The starting design is an antibody Fv set against an HTH HARE-type domain-containing protein from Rubrobacteraceae, or possibly one domain of it.

Target: MDFKTAARLVLEEVGHPLHYGDITEIALESGYLKSAGRTPHNTMRARLSVDVRDNEESPFRQTAPGVYGLKEGGP

Starting Fv: VH: EVQLVQSGAEVKKPGASVKVSCKASGYTIINFQMHWVRQAPGQGLEWIGGIELFSPKTIYRRKFQGRVTMTADTSTSTVYMELSSLRSEDTAVYYCARSFGFSMAYWGQGTLVTVSS VL: DVQVTQSPSSLSASVGDRVTITCRSSQSLLLEKDFSLLSWYLHKPGKAPQLLIYEGSFRFSGVPDRFSGSGSGTDFTLTISSLQPEDFATYYCMQSAQDPLTFGQGTKVEIK

Predicted complex (target, then binder):
């Protein structure tokens, strides 16, 4: 699945904001991401930061530098 | 809130082993790495190794390879570090620390291990 | 192994002073062009270390604004803009770009 879908699933399961590095590790361990590319942590950071910045419909919020959670009163 | 509570101080003789426990609460331990760091008297901080609990997977600093074992019991939310063939140089305060990204944000209170003849 | 070296080994300063501590890495710590896998910790005797700065420049939750990190690649600085009595401690940098994770030797900050 794509990086944003993986991040959403991880954040739903964990139930609180996470650093993008932790989101990536949990997504890889859970099988939501395969060993894709050379830089999965950098890719996750880029996808989340761009989505929060540019997508008014983003389900994500940034709670601290590099730390992301879900909107809608959840994590 | 994240809390890490370690077992009490230990006094050991050279050649013995010690097993320090770190009980976690306030988060799901399988989702994060646990590191172990020590500080000998008058010295700086020294990373011993870490365990990624999901796999599980361990990485140990080379000088401890063969003497250290890190394990976890998810049913009790407890991580363990066992150090064998103890020497006086192993006298130190041992800390468990939970990952935060590529850093260590949540620390146990420390466990003093004294190795004396 | 990646070595990280702090400077100075110790310093004395008065309350209100601006204090800088440097950390130099034997290899680049860049994960990407804009950030480095270098963190800063505060450690007081009898207490656990506390994370201050992650990824070179980001303050961890609850860390006062007087603490800031800067630098990239191999050269890093921790700055305390106005030293407070509670800032008496030993400060460590740590690299996490490569295993084994390695700490600097520490910088002891003493309040006059």
């Amino acid at each position: 699945m794509d990086f944003k879908t993986a991040a959403r699933l991880v954040l739903e399961e964990v139930g609180h904001p996470l650093h993008y590095g932790d989101i990536t590790e949990i997504a890889l361990e859970s099988g939501y991401l395969k060993s894709a590319g050379r830089t999965p942590h950098n890719t996750m950071r880029a996808r989340l930061s761009v989505d929060v910045r540019d997508n008014e419909e983003s389900p994500f919020r940034q709670t601290a530098p590099g730390v992301y959670g879900l909107k809608e009163g959840g994590p | 809130e994240v809390q890490l509570v370690q077992s009490g101080a230990e006094v050991k003789k050279p050649g013995a082993s010690v097993k320090v426990s770190c009980k976690a609460s306030g988060y799901t331990i399988i989702n994060f790495q646990m590191h172990w760091v020590r500080q000998a008297p008058g010295q700086g901080l020294e990373w011993i190794g870490g365990i990624e609990l999901f796999s599980p997977k361990t990485i140990y600093r080379r000088k401890f390879q063969g003497r250290v074992t890190m394990t976890a019991d998810t049913s009790t939310s407890t991580v363990y570090m066992e150090l064998s063939s103890l020497r006086s140089e192993d006298t130190a305060v041992y800390y468990c620390a939970r990952s935060f990204g590529f850093s260590m944000a949540y620390w146990g209170q420390g466990t003093l291990v004294t190795v004396s003849s | 192994d990646v070595q990280v070296t702090q400077s100075p080994s110790s310093l004395s300063a008065s309350v209100g002073d601006r204090v800088t501590i440097t950390c130099r890495s034997s290899q680049s710590l860049l994960l990407e062009k804009d950030f480095s896998l270098l963190s800063w910790y505060l450690h007081k005797p009898g207490k656990a270390p506390q994370l201050l700065i992650y990824e070179g420049s980001f303050r961890f939750s609850g860390v006062p604004d007087r603490f800031s990190g800067s630098g990239s690649g191999t050269d890093f600085t921790l700055t305390i803009s106005s030293l407070q009595p509670e800032d008496f401690a030993t400060y460590y940098c740590m690299q996490s770009a490569q295993d084994p994770l390695t700490f600097g030797q520490g910088t002891k900050v003493e309040i006059k």

Binder residues carry H: or L: for the heavy or light chain, and target residues have no prefix. Numbering runs sequentially along each chain and follows no antibody scheme. All structures and binding effects here are computed, with nothing measured.

The heavy-chain CDR3 sits centrally: H:Phe100 and H:Phe102 contact His19, and the H:Gly101 backbone hydrogen-bonds to Asp22. The other heavy loops face the helix carrying Glu25, Ile26 and Glu29, while the light chain covers Tyr20, Asn42, Arg45 and Pro65. Each mutant is compared with the template, the best design so far.

## Mutant 1: both chains

In H:p.Ile30Lys + H:p.Asn31Leu + H:p.Phe54Asn + L:p.Glu55Tyr, the old heavy residues respectively graze Glu29, touch Ile26 and lie against Glu29. L:Glu55 hydrogen-bonds to His19 and Tyr20. Should these mutations be made, recognition is predicted to deteriorate sharply. No reliable pose emerges. Losing the glutamate's hydrogen bonds may contribute, but that change is not isolated.

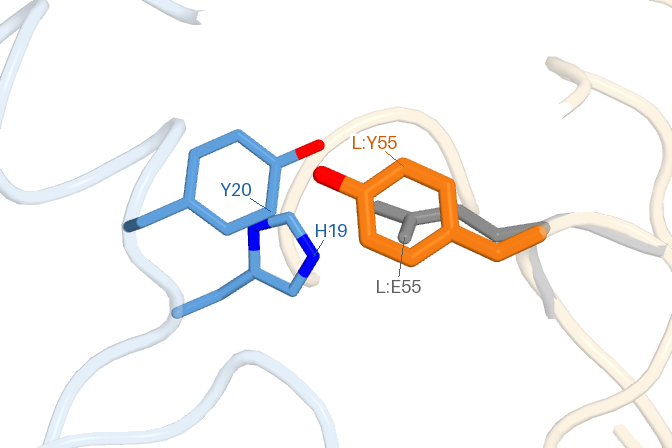
L:p.Glu55Tyr overlaid on the template pose, with the old side chain gray, the new one orange, and target residues His19 and Tyr20 blue. Each close-up shows one of several predicted models, with close polar atoms joined by dashes; the text counts only contacts that most of the models share.

## Mutant 2: the heavy loops

H:p.Asn31Met + H:p.Glu52Arg + H:p.Phe54Arg + H:p.Phe102Ile alters the Ile26 and Glu29 contacts, a glutamate close to Glu25 and Glu29, and a ring against His19, Tyr20, Gly21 and His41. With these mutations, the modelled grip is worse. H:Arg52 forms salt bridges with Glu25 and Glu29, and H:Arg54 with Glu13, but H:Ile102 finds no stable contact, and light-chain polar links to Tyr20 and Arg45 disappear. These losses probably outweigh the new charge pairs.

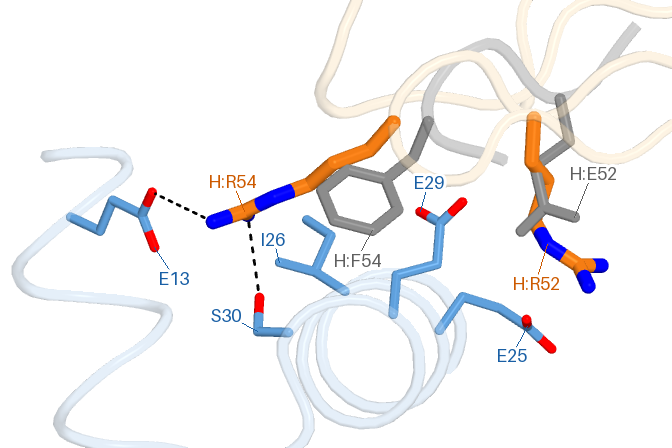
H:p.Glu52Arg + H:p.Phe54Arg with Glu13, Glu25, Glu29 and Ser30.

## Mutant 3: light loop and framework

L:p.Leu31Ser + L:p.Tyr54Trp replaces a leucine against Asn42 and a framework tyrosine that touches His19 and hydrogen-bonds to the Pro65 backbone. The pair appears to impair predicted binding severely. The Fv cannot be placed with confidence. Serine offers less packing surface and tryptophan lacks the hydroxyl, so either could be responsible.

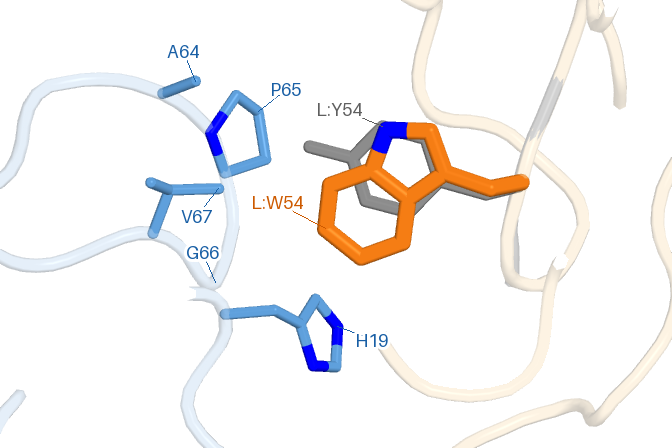
L:p.Tyr54Trp overlaid on the template pose near His19 and Pro65.

## Mutant 4: centre and flanks

H:p.Phe32Leu + H:p.Gly101Ser + L:p.Leu31Tyr + L:p.Phe58Leu changes heavy-chain contacts with Leu18 and Asp22, and light-chain contacts with Asn42 and Pro65. In the model, this mutant seems to bind far less strongly than the template. With no dependable pose, the cost cannot be assigned among the mutations.

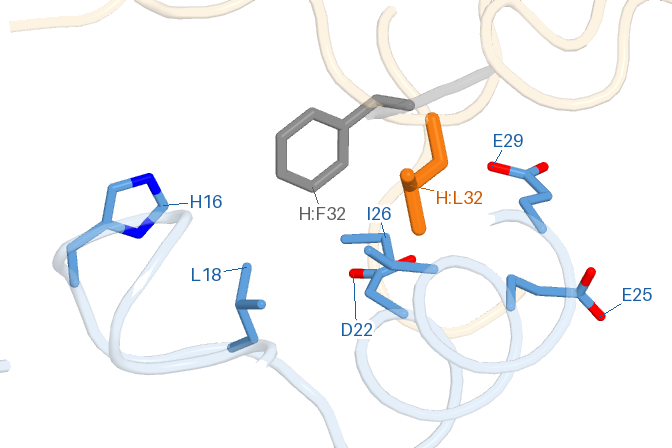
H:p.Phe32Leu superposed on the template pose near His16, Leu18 and Asp22.

## Mutant 5: serine in CDR-L1

L:p.Glu32Ser removes a side chain that lies against Asn42 and forms a salt bridge with Arg45. Once it is made, the Fv is expected to bind much more loosely. The pose becomes uncertain, suggesting that this particular template leans on the glutamate's contacts.

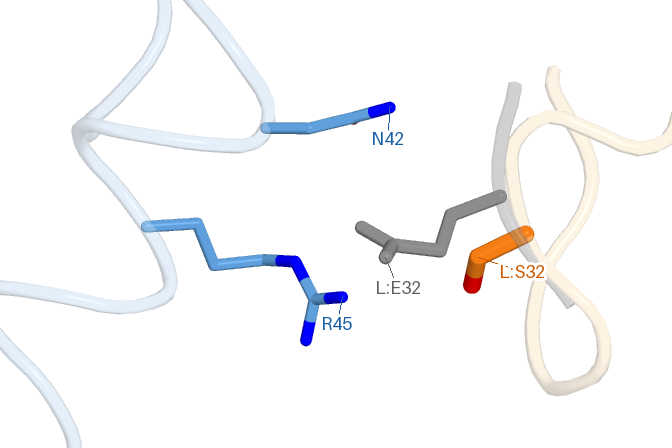
L:p.Glu32Ser overlaid on the template pose beside Asn42 and Arg45.

## Mutant 6: CDR-H3 and the light chain

H:p.Gly101Ser + L:p.Glu32His + L:p.Phe35Ile + L:p.Tyr54Pro changes the partners of Asp22, Arg45 and Pro65, including the L:Phe35 ring against Tyr20 and Arg45. Under these mutations, computed binding is far worse. No convincing pose results. Aromatic surface and a negative charge go together, and proline may also distort the framework.

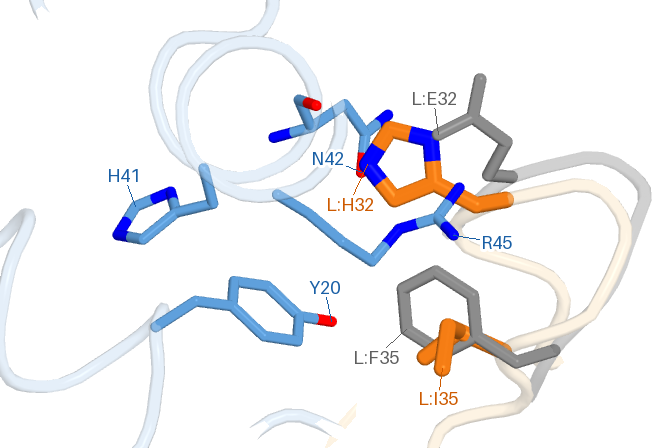
L:p.Glu32His + L:p.Phe35Ile superposed on the template pose near Tyr20, Asn42 and Arg45.

## Mutant 7: serine in CDR-H3

H:p.Gly101Ser alone adds a small side chain where the backbone bonds to Asp22. Should it be made, predicted recognition will deteriorate greatly. The model finds no secure placement. The loop may have no room here, or may need a backbone conformation that glycine adopts most easily.

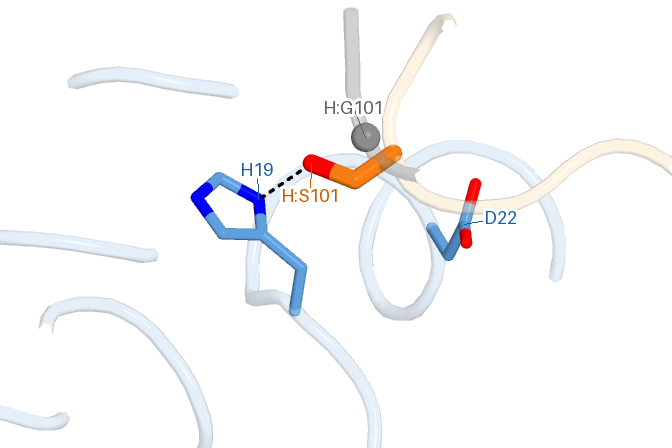
H:p.Gly101Ser with His19 and Asp22.

## Mutant 8: a pair of arginines

H:p.Gly101Arg + L:p.Glu32Arg puts positive charges at the positions that engage Asp22 and Arg45. With both, the Fv is predicted to grip far worse. There is no trustworthy pose, but crowding in the heavy loop and repulsion from Arg45 are plausible.

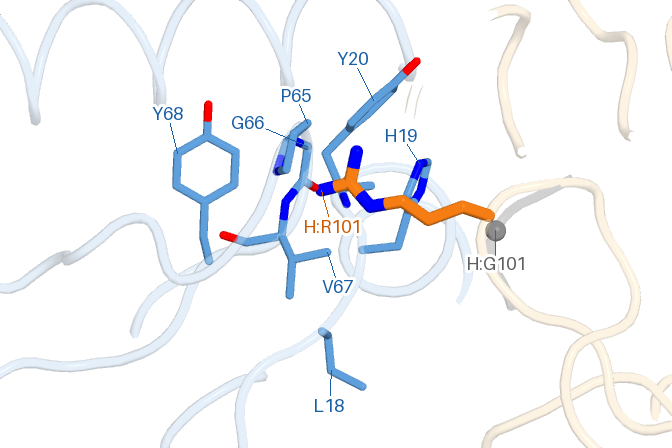
H:p.Gly101Arg overlaid on the template pose near His19, Tyr20 and Val67.

## Mutant 9: tyrosine in CDR-L1

L:p.Glu32Tyr exchanges the glutamate beside Asn42 and Arg45 for an aromatic ring. It appears to impair modelled binding severely. The placement is unreliable, and a ring apparently cannot stand in for the acid in this template.

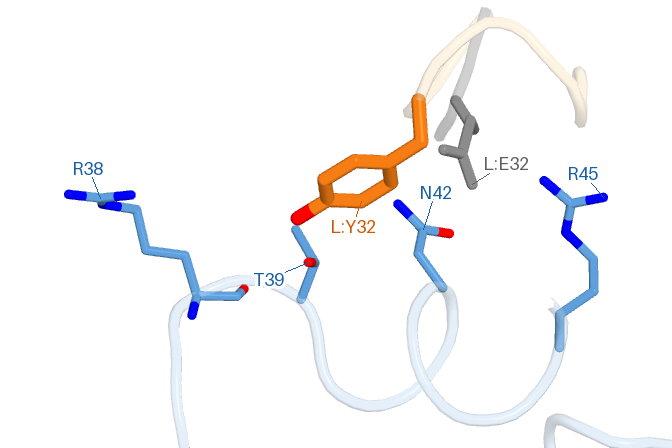
L:p.Glu32Tyr superposed on the template pose near Arg38, Thr39, Asn42 and Arg45.

## Mutant 10: glutamate in CDR-H3

H:p.Gly101Glu makes the backbone partner of Asp22 acidic. By prediction, it seems to bind much less strongly than the template, and no clear pose forms. Repulsion could contribute, but since serine is also costly, the simpler inference is that side chains fit poorly here.

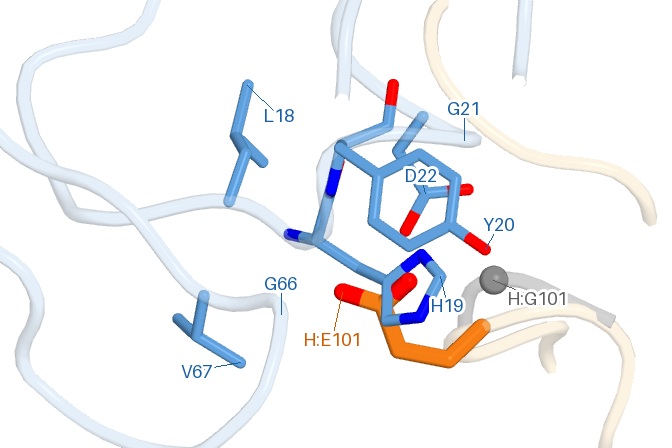
H:p.Gly101Glu overlaid on the template pose near His19, Asp22 and Val67.

## Mutant 11: glycine in CDR-L1

L:p.Glu32Gly deletes the side chain that reaches Asn42 and Arg45. Once it is gone, computed binding is far looser and the pose is unsettled. Serine, tyrosine and glycine fare alike in this background, which points to the missing glutamate more than to the size of its replacement.

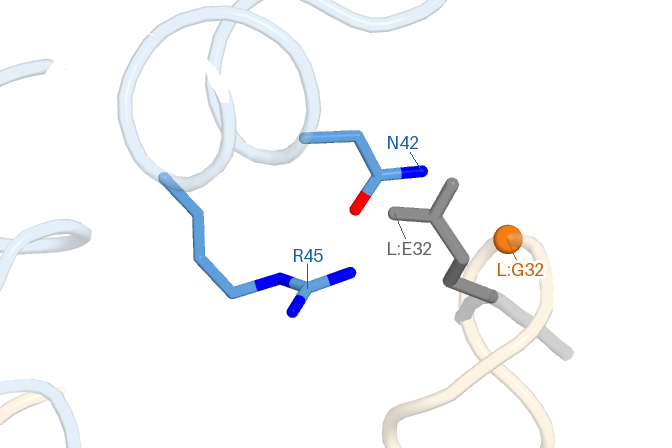
L:p.Glu32Gly superposed on the template pose beside Asn42 and Arg45.

## Mutant 12: facing the helix

H:p.Asn31Val + H:p.Glu52Lys replaces the asparagine on Ile26 and the glutamate near Glu25 and Glu29. Under this pair, predicted binding is far better, and the mutant becomes the template. H:Val31 keeps the Ile26 contact, and H:Lys52 forms a salt bridge with Glu25. Relief of repulsion and a better nonpolar match to Ile26 may both help. Elsewhere, L:Leu31 gains Tyr20 and L:Glu32 loses its bridge to Arg45, so that bridge is not always needed.

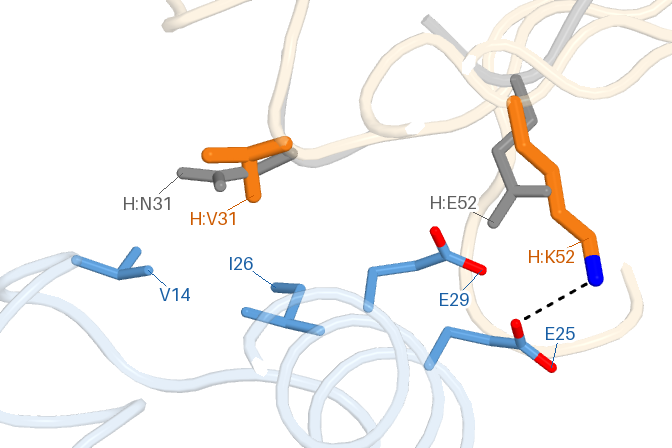
H:p.Asn31Val + H:p.Glu52Lys with Val14, Glu25, Ile26 and Glu29.

## Mutant 13: larger heavy-chain residues

H:p.Ser55Tyr + H:p.Gly101Val enlarges a serine that just brushes Glu29 and the glycine at Asp22. Should both be made, recognition is expected to deteriorate steeply. No firm pose remains. The earlier glycine mutants make valine the likelier cause, though tyrosine is not tested separately.

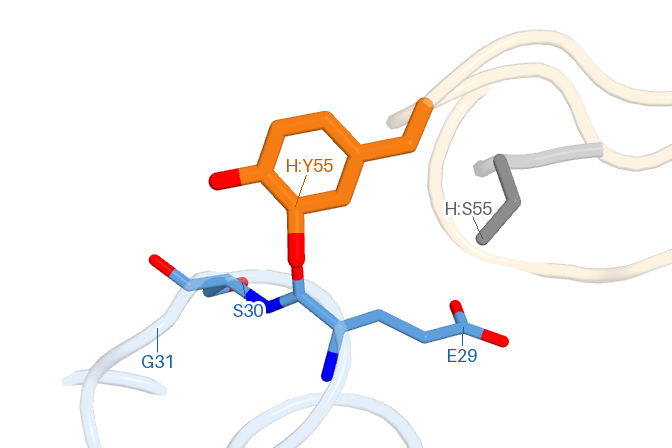
H:p.Ser55Tyr with Glu29, Ser30 and Gly31.

## Mutant 14: two phenylalanines

H:p.Phe102Tyr + L:p.Phe58Ile alters one ring against His19, Tyr20, Gly21 and His41, and another against Pro65. With these mutations, the predicted grip is far worse. Both new residues keep the same partners, although L:Leu31 leaves Tyr20. The contacts do not explain so large a drop.

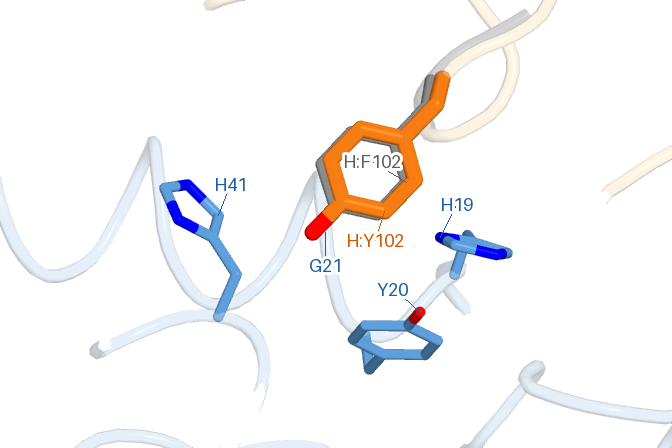
H:p.Phe102Tyr with His19, Tyr20, Gly21 and His41.

## Mutant 15: tyrosine in CDR-H1

H:p.Val31Tyr enlarges the residue resting on Ile26. It appears to improve computed binding and is carried into the template. The tyrosine spans Val14 and Ile26, probably covering more of this nonpolar patch. L:Leu31 loses Tyr20 here too, so that contact seems dispensable.

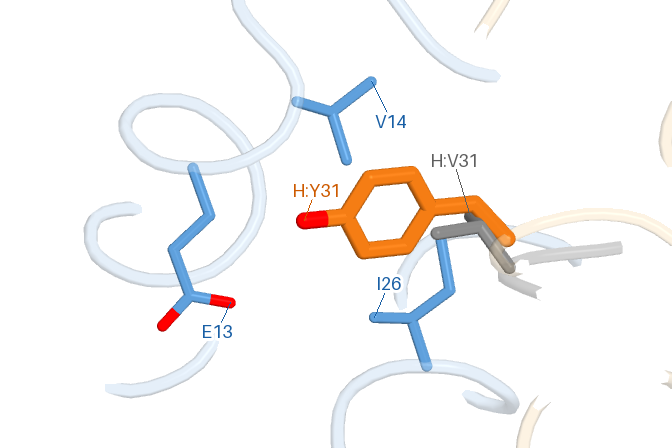
H:p.Val31Tyr with Glu13, Val14 and Ile26.

## Mutant 16: heavy loops and CDR-L1

The mutations are H:p.Lys52Phe + H:p.Phe54Leu + H:p.Ser99Thr + L:p.Glu32Ser. In the template, H:Lys52 pairs with Glu25, H:Phe54 lies on Glu29 and Ser30, and H:Ser99 grazes Asp22. L:Glu32 now touches Thr39 and hydrogen-bonds to His41 and Asn42. Once these changes are made, the Fv is predicted to bind more tightly, and it becomes the template.

H:Phe52 lies across Glu25, Ile26 and Glu29, with H:Leu54 also on Ile26 and Glu29. H:Lys57 gains a salt bridge to Glu29, and L:Leu31 regains Tyr20. H:Thr99 and L:Ser32 make only glancing contacts. Better packing on the helix may make the light-chain glutamate expendable, though no single mutation can take the credit.

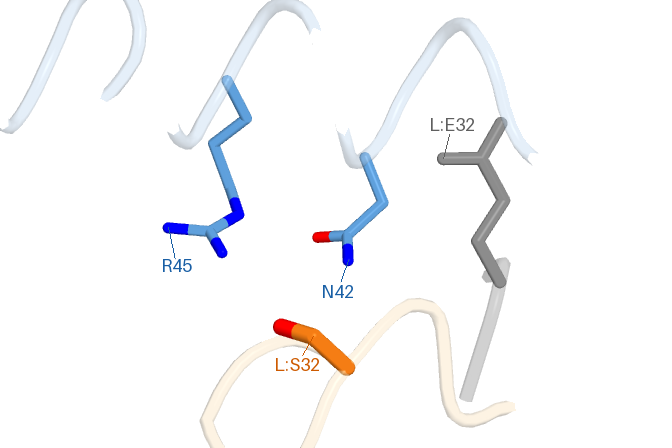
L:p.Glu32Ser beside Asn42 and Arg45, with the old binder overlaid on the new pose.

## Mutant 17: phenylalanine in CDR-H1

H:p.Tyr31Phe removes the hydroxyl from the ring on Val14 and Ile26. Under this mutation, modelled binding is essentially unaffected, and the template stays. Phenylalanine keeps both contacts and also touches Glu13, suggesting that the ring does the work.

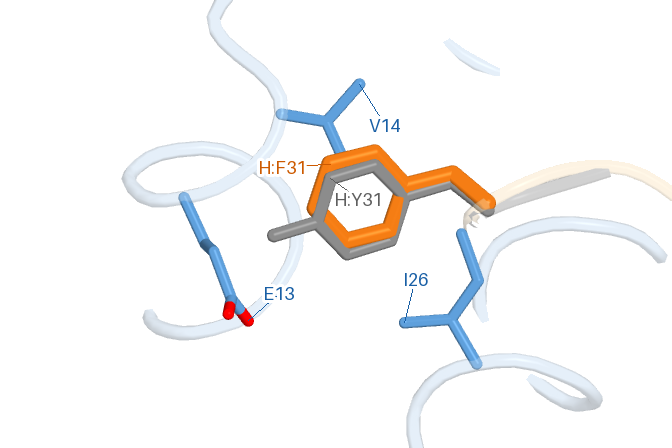
H:p.Tyr31Phe with Glu13, Val14 and Ile26.

## What the predictions favor

Mutant 16 ranks highest, with predicted binding far better than the start. It differs from the starting design by H:p.Asn31Tyr + H:p.Glu52Phe + H:p.Phe54Leu + H:p.Ser99Thr + L:p.Glu32Ser.

Its sequence: VH: EVQLVQSGAEVKKPGASVKVSCKASGYTIIYFQMHWVRQAPGQGLEWIGGIFLLSPKTIYRRKFQGRVTMTADTSTSTVYMELSSLRSEDTAVYYCARTFGFSMAYWGQGTLVTVSS VL: DVQVTQSPSSLSASVGDRVTITCRSSQSLLLSKDFSLLSWYLHKPGKAPQLLIYEGSFRFSGVPDRFSGSGSGTDFTLTISSLQPEDFATYYCMQSAQDPLTFGQGTKVEIK

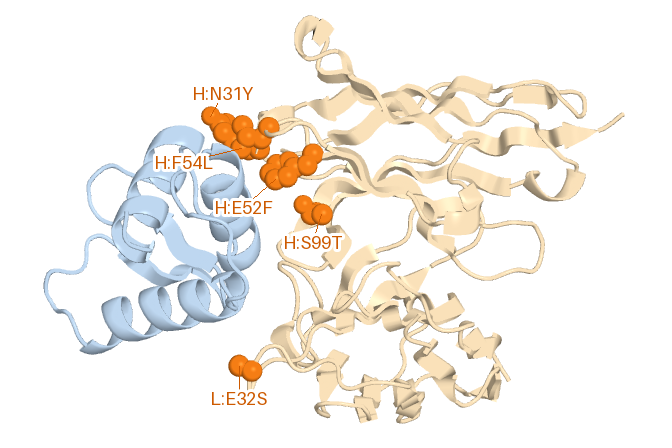
The final complex, with the target pale blue, the binder pale orange and side chains that differ from the start as orange spheres.

The predictions favor an aromatic centre around His19, with H:Phe100 and H:Phe102 flanking H:Gly101, whose backbone bonds to Asp22. Around it, H:Phe32 covers Leu18, L:Glu55 hydrogen-bonds to His19 and Tyr20, L:Tyr54 and L:Phe58 meet Pro65, and L:Leu31 and L:Phe35 pack toward Asn42 and Arg45. Of these, only the glycine is mutated alone, so the case for the others rests on contacts or combined mutations.

Along the acidic helix, the preferred arrangement is a ring at H:31 over Val14 and Ile26, nonpolar side chains at H:52 and H:54, and a lysine within reach of a target glutamate. The predictions argue against any side chain at H:101, and less directly against replacing H:Phe102 or keeping an acid at H:52. Giving up L:Glu32 is costly in the starting design, and is tolerated here only alongside a remodelled heavy-chain face.